Reading an antibody interface with the chaperone DnaJ

The starting design is an antibody Fv set against the molecular chaperone DnaJ from Bacillaceae, possibly a single domain of it.

Target: MGICRDCFDGKIYDEHHQQYENLDREIIRLTEVSHFSYEEAFKRAIRLYPAVKNCPECNGTGKIGD

Starting design: VH: QVQLVQSGAEVKKPGESLKISCKGSGYSINDYLIGWVRQKPGKGLEWVGIIYPRVSYKRYSPSFQGLVTFSADKSSSTAYLQWSSLQASDTAIYYCARVDPSGPSTGFDVWGQGTTVTVSS VL: QSVLTQPPSASGTPGQRVTISCSGGSSNFGDSYVNWYQQLPATAPKLLIYNDNNRPSGVSDRFSGSKSGTSASLAISGLQSVDEADYFCAASDYSLSAGLFGGGTKLTVL

Co-folded model of the target and the binder:
């Protein structure tokens, strides 16, 4: 039982999603204008523009069993 | 000791493909953003783009979109920069560098030694 | 695509203070962090200043950064011959969704 290190909470970036560019622009705004870390920016931006898909390594759970 | 170790110099002809590597030593690159920076002979630094292997995030400079591809092999802690068809104008030193996604800086805090790519007939 | 503007060269004598400017034309430059890199001859760049005015561990306090409006500045006090290098500013351009470097400033210690 461990945290999946191949995603954020079971999600990875989906560059084919219709919200893809909005997610990218929000990540840049959060890091460059609001001065969040990349890690925090990804977490926040996904909530606003969920241009994501399930992580194939943990199948969307965010966890890897032990 | 944290390092980025890049593959050796390359001499290629126009139209050939190439894949150069950047290996993290002392840590996993999956936990960092890996940037690529080009420096043509006698010129300044150009931002090529970044990859965040953990979440499959990639961002290319508009100047390089469609010209190069970023990838990573998580198991070997190695990032790659790839061309399908080299041009003479691709002759340059290519650096990889990292950003700590949990830290306060968006700057490149560790740099590889660079890979010299020469493309000539 | 816009390049951050730096003077192509700067010079000073040992012991003096030199400043290197960096300016951007994009609307978000005033809100963006500026980083500075030092590139010694035939070596990879090294992060010198991050987020406008912070020094990484191991960087001498002779180096300082500042930013005001659309202009950023790197200052080097107590100039030494080992400071001869190229200096690059860097920032993001939000409208291009890309990082940018300045054209670089070659510092000569006379």
């Amino acid at each position: 039982m461990g945290i999946c290190r191949d995603c954020f909470d079971g999600k990875i970036y989906d560059e084919h999603h219709q919200q893809y560019e909005n997610l990218d622009r929000e990540i840049i705004r959060l890091t460059e204008v609001s001065h969040f870390s990349y890690e925090e920016a990804f977490k926040r931006a996904i909530r606003l523009y969920p241009a994501v898909k399930n992580c194939p390594e943990c199948n969307g759970t965010g966890k890897i069993g032990d | 000791q944290v390092q980025l170790v890049q593959s050796g110099a390359e001499v290629k002809k126009p139209g050939e493909s190439l894949k150069i590597s950047c290996k993290g030593s002392g840590y996993s690159i999956n936990d960092y953003l890996i940037g690529w920076v080009r420096q043509k002979p006698g010129k300044g630094l150009e931002w090529v783009g970044i990859i965040y292997p953990r979440v499959s995030y990639k961002r290319y400079s508009p100047s390089f979109q469609g010209l190069v591809t970023f990838s990573a092999d998580k198991s070997s802690s190695t990032a790659y920069l790839q061309w399908s068809s080299l041009q003479a104008s691709d002759t340059a030193i290519y650096y990889c560098a990292r950003v700590d996604p949990s830290g306060p800086s968006t700057g490149f805090d560790v740099w590889g030694q660079g890979t010299t790519v020469t493309v000539s007939s | 695509q816009s390049v951050l503007t730096q003077p192509p060269s700067a010079s000073g004598t040992p012991g003096q203070r030199v400043t290197i400017s960096c300016s951007g034309g994009s609307s978000n430059f005033g809100d963006s962090y500026v980083n500075w890199y030092q590139q010694l001859p035939a070596t990879a760049p090294k992060l010198l200043i991050y987020n406008d005015n912070n020094r990484p561990s191991g960087v001498s306090d002779r180096f300082s950064g500042s930013k005001s409006g659309t202009s950023a500045s790197l200052a080097i006090s107590g100039l030494q011959s080992v400071d001869e290098a190229d200096y690059f500013c860097a920032a993001s351009d939000y409208s291009l969704s890309a990082g940018l470097f300045g054209g670089g400033t070659k510092l000569t210690v006379l």

HC and LC mark the binder's heavy and light chains, each numbered sequentially rather than by an antibody scheme; unmarked residues belong to the target. The second HC binding loop lies across the Arg5 to Phe8 loop, strand residue Tyr13 and the helix carrying Asp24 and Ile28. The third HC loop meets Ser37 to Glu39, while the LC reaches Glu32, His35 and the same helix.

All structures, and all verdicts on whether binding rises, falls or holds, come from computation rather than measurement. Each step is compared with the reference, the best design so far.

Step 1. What follows from HC R54G/LC S32M?

Prediction: The variant comes out far behind, with no reliable pose. In the reference, HC Arg54 hydrogen bonds to the backbone of Arg5 and Cys7, whereas LC Ser32 only grazes Glu32. Glycine has no side chain to offer those bonds, a plausible cause, though the swaps are not separated.

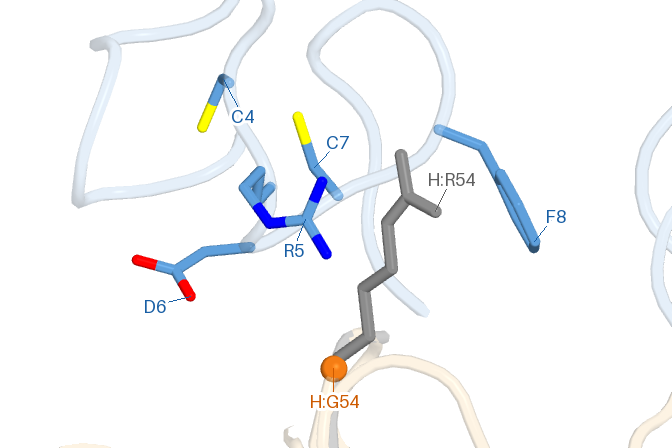
HC R54G, overlaid on the earlier pose beside Cys4 to Phe8, with the old side chain gray, the new one orange and target residues blue. Throughout, dashed lines are the polar contacts of just the one model drawn; a bond that most other predictions lack is treated as absent in the text.

Step 2. How does HC V55K/P101E fare?

Prediction: The modelled interaction gets weaker. HC Lys55 still lies against Cys7 and Phe8 and bonds to the Arg5 backbone, but lacks valine's backbone pairing with Tyr13. HC Glu101 merely brushes Ser37, giving up proline's backbone bonds to Ser37, Tyr38 and Glu39. Either loss could matter.

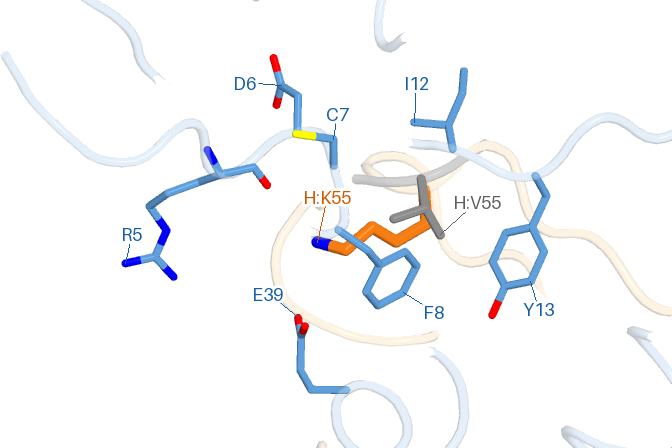
HC V55K near Arg5, Cys7, Phe8 and Tyr13.

Step 3. What is the effect of HC S105G/LC S32I?

Prediction: The pair is predicted to boost binding and becomes the reference. HC Ser105 had no stable contact, and glycine just reaches Tyr38; LC Ile32 adds a faint touch on His35 to that on Glu32. Elsewhere, HC Asn30 bonds to Arg5 and Asp6, and HC Ile50 meets Tyr38, suggesting an indirect benefit from resettled loops.

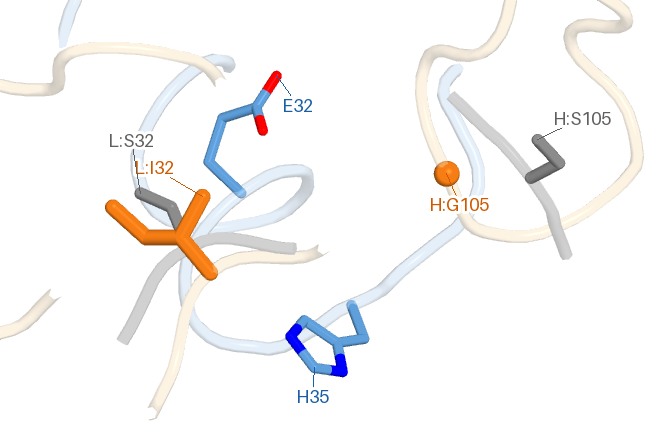
LC S32I and HC S105G, with Glu32 and His35.

Step 4. Does HC G103Q make a difference?

Prediction: The swap is predicted to be tolerated, with little change, and is not kept. Glycine and glutamine both only skim Ser37, so this spot in the third HC loop appears to have spare room.

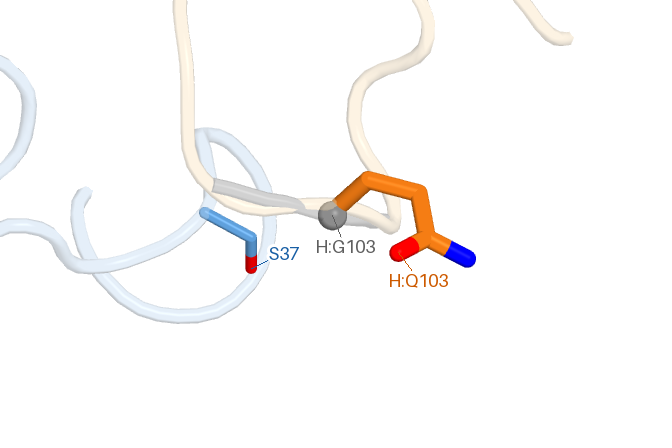
HC G103Q beside Ser37.

Step 5. Where does HC R54K/LC Y33M land?

Prediction: It comes out behind. HC Lys54 keeps the positive charge but loses arginine's hydrogen bonds to the Cys4, Arg5 and Cys7 backbone, and its contact with Phe8. Arginine's branched tip can reach several carbonyls at once, which may be what this loop needs. LC Met33 also forfeits tyrosine's hydrogen bond to His35, so the blame may be shared.

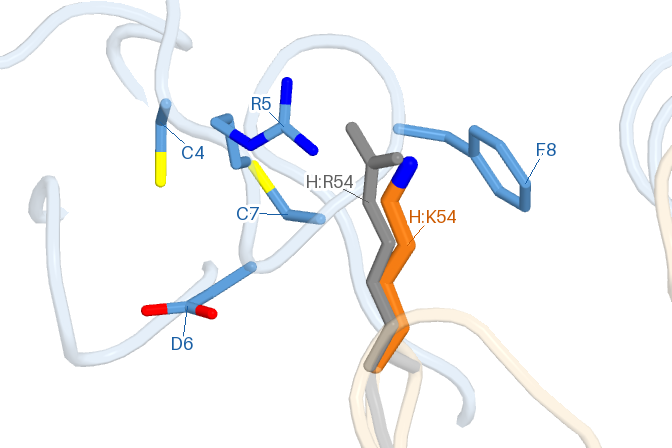
HC R54K against Cys4 to Phe8.

Step 6. What happens with HC P101I/LC Y94S?

Prediction: These swaps are predicted to diminish binding. HC Ile101 preserves the backbone bonds to Tyr38 and Glu39, but LC Ser94 lets go of Ile28 and Arg29, where tyrosine rested. Losing that broad ring seems the likelier cost, although proline's stiffness may also count.

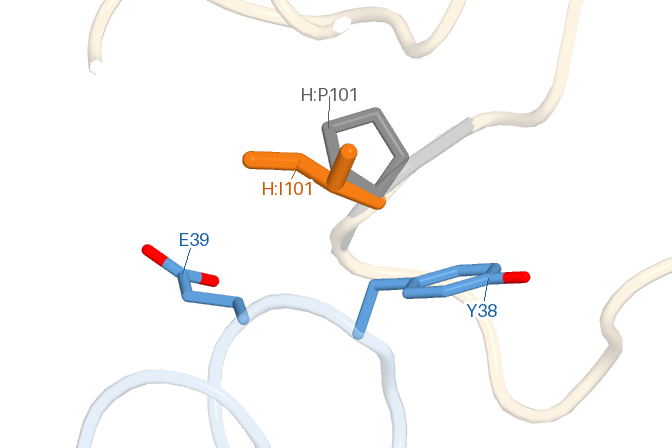
HC P101I next to Tyr38 and Glu39.

Step 7. And LC Y33S/Y94N?

Prediction: The modelled complex is destabilized. LC Ser33 scarcely reaches His35, which tyrosine both covered and hydrogen bonded, and LC Asn94 finds no lasting partner in place of Ile28 and Arg29. LC Ser92 also loses its bond to Glu32. Small polar side chains seem unable to span these gaps.

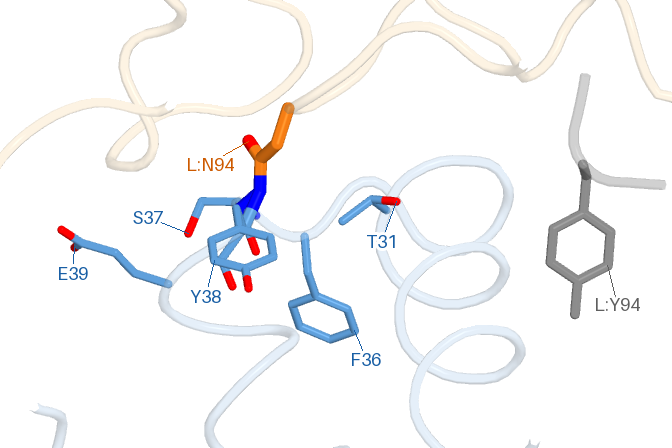
LC Y94N, with the old binder overlaid on the new pose, near Thr31 and Phe36 to Glu39.

Step 8. How does LC F29I compare?

Prediction: It finishes about level, and the reference stands. Neither side chain in this first LC loop position holds the target. LC Tyr94 shifts from Ile28 and Arg29 to Val33, and LC Ile32 settles on Glu32, apparently an even trade.

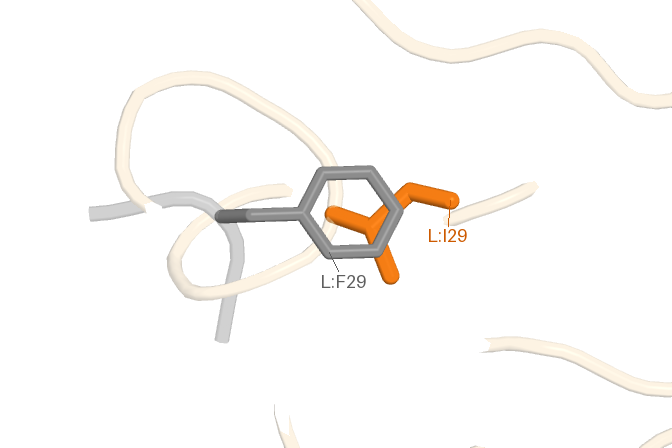
LC F29I, with no target residue close enough to draw.

Step 9. What does HC R54G do by itself?

Prediction: The modelled interaction weakens. Glycine retains only the backbone-to-backbone bond with Cys7, shedding arginine's side-chain bonds and its packing along Arg5 to Phe8. The framework salt bridge from HC Lys74 to Asp6 goes too. Arginine thus seems to earn its place despite the like charge of nearby Arg5.

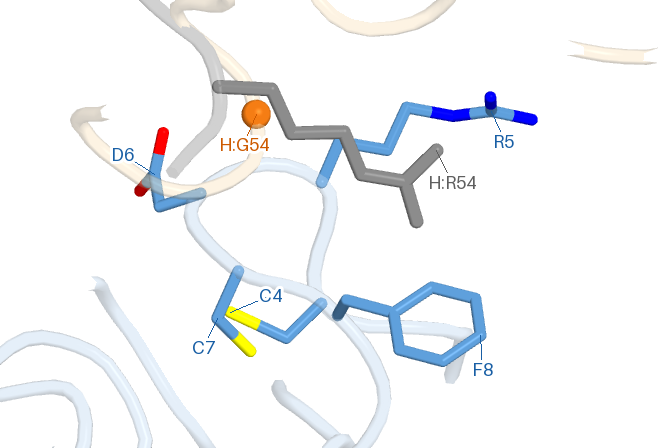
HC R54G alongside Cys4 to Phe8.

Step 10. What comes of HC Y52V/K58R/R59Q with LC S97A?

Prediction: The set is predicted to be severely damaging, and no pose is trustworthy. In the reference, HC Tyr52 rests on Phe8, the HC Lys58 backbone bonds to Tyr20, and HC Arg59 contacts Ile28 and Tyr38; LC Ser97 is marginal. Without new contacts to compare, no single swap can be blamed.

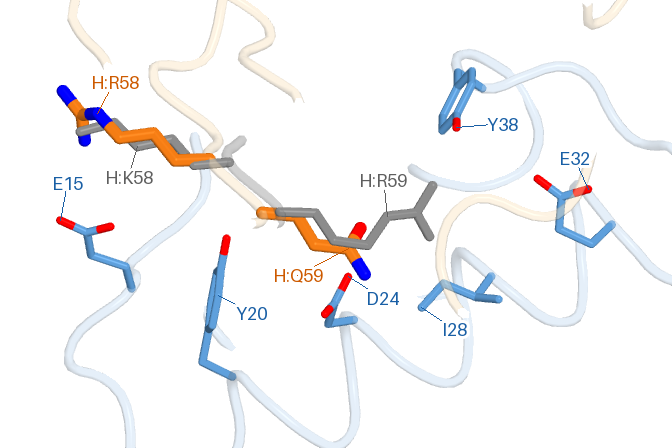
HC R59Q and K58R, overlaid on the earlier pose, near Glu15, Tyr20, Asp24, Ile28 and Tyr38.

Step 11. What about HC Y52K?

Prediction: It falls far behind. Lysine leaves Phe8 for Phe42, while HC Asn30 loses its bonds to Arg5 and Asp6, and HC Arg54 its bond to Cys4. A charge probably sits poorly among these aromatic rings, loosening the neighboring grip as well.

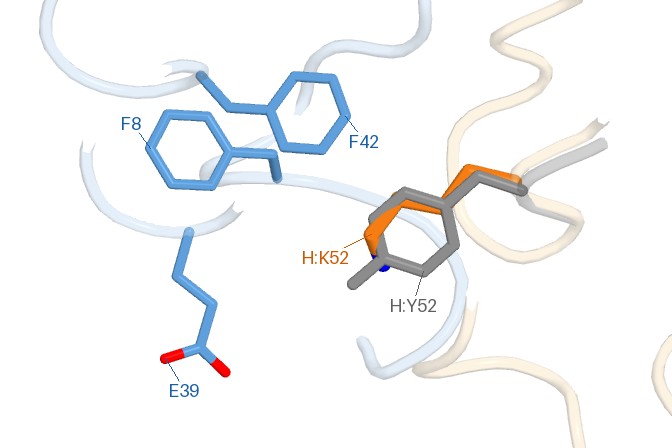
HC Y52K with Phe8, Glu39 and Phe42.

Step 12. How does HC Y52M/G103Q with LC F29I/D31E turn out?

Prediction: The modelled interaction gets much stronger, and all these swaps enter the reference. HC Met52 keeps Phe8 and adds Tyr38, as suits a flexible, nonpolar chain between rings. LC Glu31 trades a backbone bond to His35 for light contact with Glu32 and Val33, while HC Gln103 and LC Ile29 have no firm contact. HC Lys58 gains a salt bridge to Glu15, and HC Pro104 meets Thr31. Since HC G103Q and LC F29I were each neutral alone, methionine is an appealing explanation, but it is never isolated.

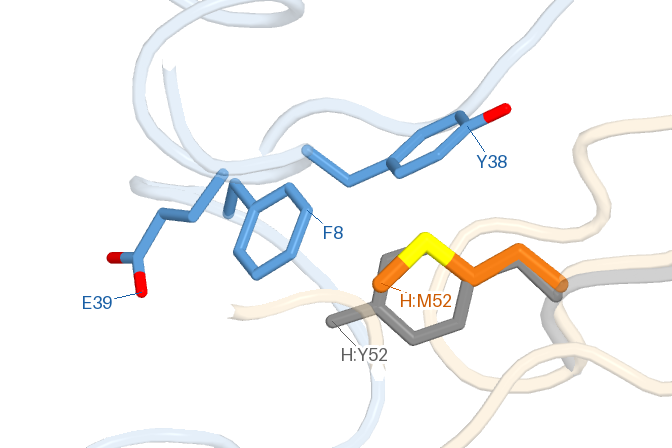
HC Y52M with Phe8, Tyr38 and Glu39.

Step 13. What results from HC R59M?

Prediction: The swap is predicted to destabilize the complex greatly. Methionine keeps arginine's contact with Ile28 but not with Asp24. The bridge from HC Lys58 to Glu15 also disappears, and HC Pro104 lifts off Thr31 and Ser37. A positive charge facing acidic Asp24 probably helps seat the whole binder.

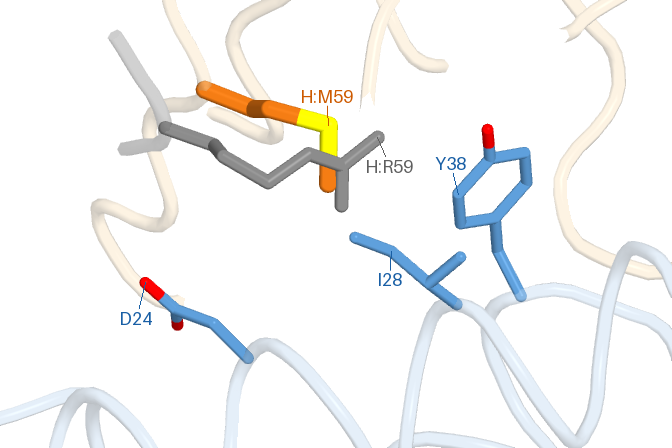
HC R59M near Asp24, Ile28 and Tyr38.

Step 14. Does HC V99T change anything?

Prediction: It comes out ahead and is carried forward. Neither valine nor the similarly shaped, more polar threonine holds the target from this third-loop position. HC Lys58 packs onto Glu15, while HC Asn30 releases Arg5 and HC Val55 releases Ile12. These contacts do not explain the gain.

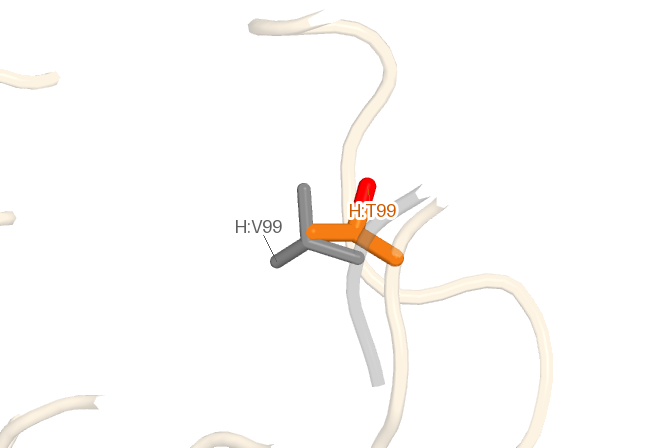
HC V99T, with no target residue near enough to show.

Step 15. How does HC Y57Q perform?

Prediction: Binding is expected to diminish. Tyrosine lies against Tyr13, Asp24, Ile27 and Tyr38 and hydrogen bonds to Asp24. Glutamine bonds to Tyr13, Asp24 and Tyr38, yet no longer packs on Asp24 or Ile27. Extra polar bonds apparently cannot replace a ring filling this partly hydrophobic site.

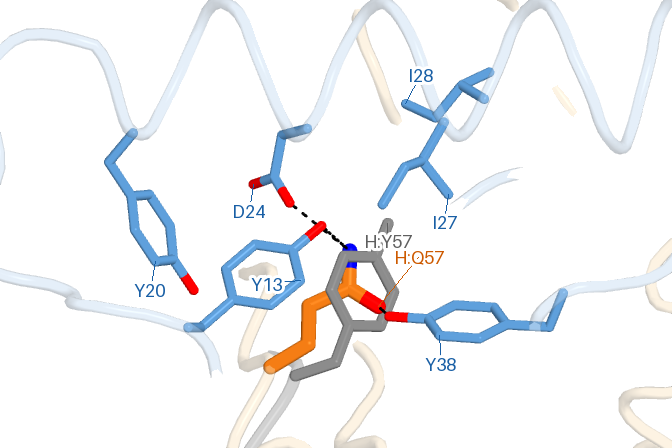
HC Y57Q among Tyr13, Asp24, Ile27 and Tyr38.

Step 16. What is the outcome of HC K58F/P104S?

Prediction: The pair comes out far behind and is dropped. HC Phe58 still touches Glu15 but loses the salt bridge and the backbone bond to Tyr20. HC Ser104 offers a bond to the His35 backbone in place of proline's packing on Thr31, Phe36, Ser37 and Tyr38. HC Arg59 also loses its bridge to Asp24. Either swap could be responsible.

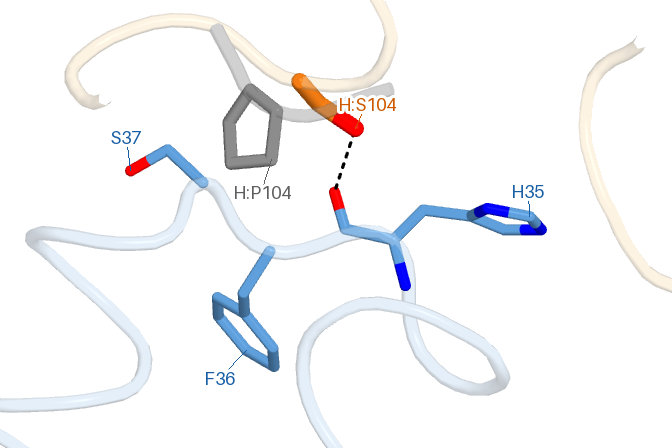
HC P104S, with the old binder overlaid on the new pose, beside His35, Phe36 and Ser37.

The best design overall is the reference from step 14, carrying HC Y52M/V99T/G103Q/S105G and LC F29I/D31E/S32I. It comes out far ahead of the start in the prediction, with a confidently modelled interface.

Final design: VH: QVQLVQSGAEVKKPGESLKISCKGSGYSINDYLIGWVRQKPGKGLEWVGIIMPRVSYKRYSPSFQGLVTFSADKSSSTAYLQWSSLQASDTAIYYCARTDPSQPGTGFDVWGQGTTVTVSS VL: QSVLTQPPSASGTPGQRVTISCSGGSSNIGEIYVNWYQQLPATAPKLLIYNDNNRPSGVSDRFSGSKSGTSASLAISGLQSVDEADYFCAASDYSLSAGLFGGGTKLTVL

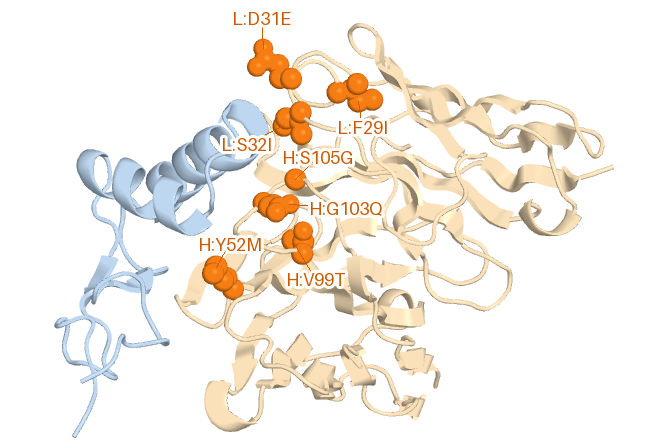
The whole final complex, target pale blue and binder pale orange, with side chains that differ from the start as orange spheres.

For this target, the predictions favor a binder anchored by its second HC loop. Single swaps support arginine at HC 54 for the Cys4 to Cys7 backbone, tyrosine at HC 57 against Tyr13, Asp24 and Ile27, and arginine at HC 59 facing Asp24. They also favor an uncharged, sizeable side chain at HC 52 against Phe8, methionine in the best design, and threonine at HC 99 for reasons that remain unclear.

Combined swaps give softer support to HC Val55 by Phe8 and Tyr13, HC Lys58 opposite Glu15, HC Pro101 and Pro104 around Tyr38, and LC Tyr33 and Tyr94 along His35 and the adjoining helix. HC 103 and LC 29 appear more forgiving. The predictions argue against placing lysine at HC 52, removing the positive charges that face Glu15 and Asp24, or trading well-packed rings for smaller polar side chains, even ones that add hydrogen bonds.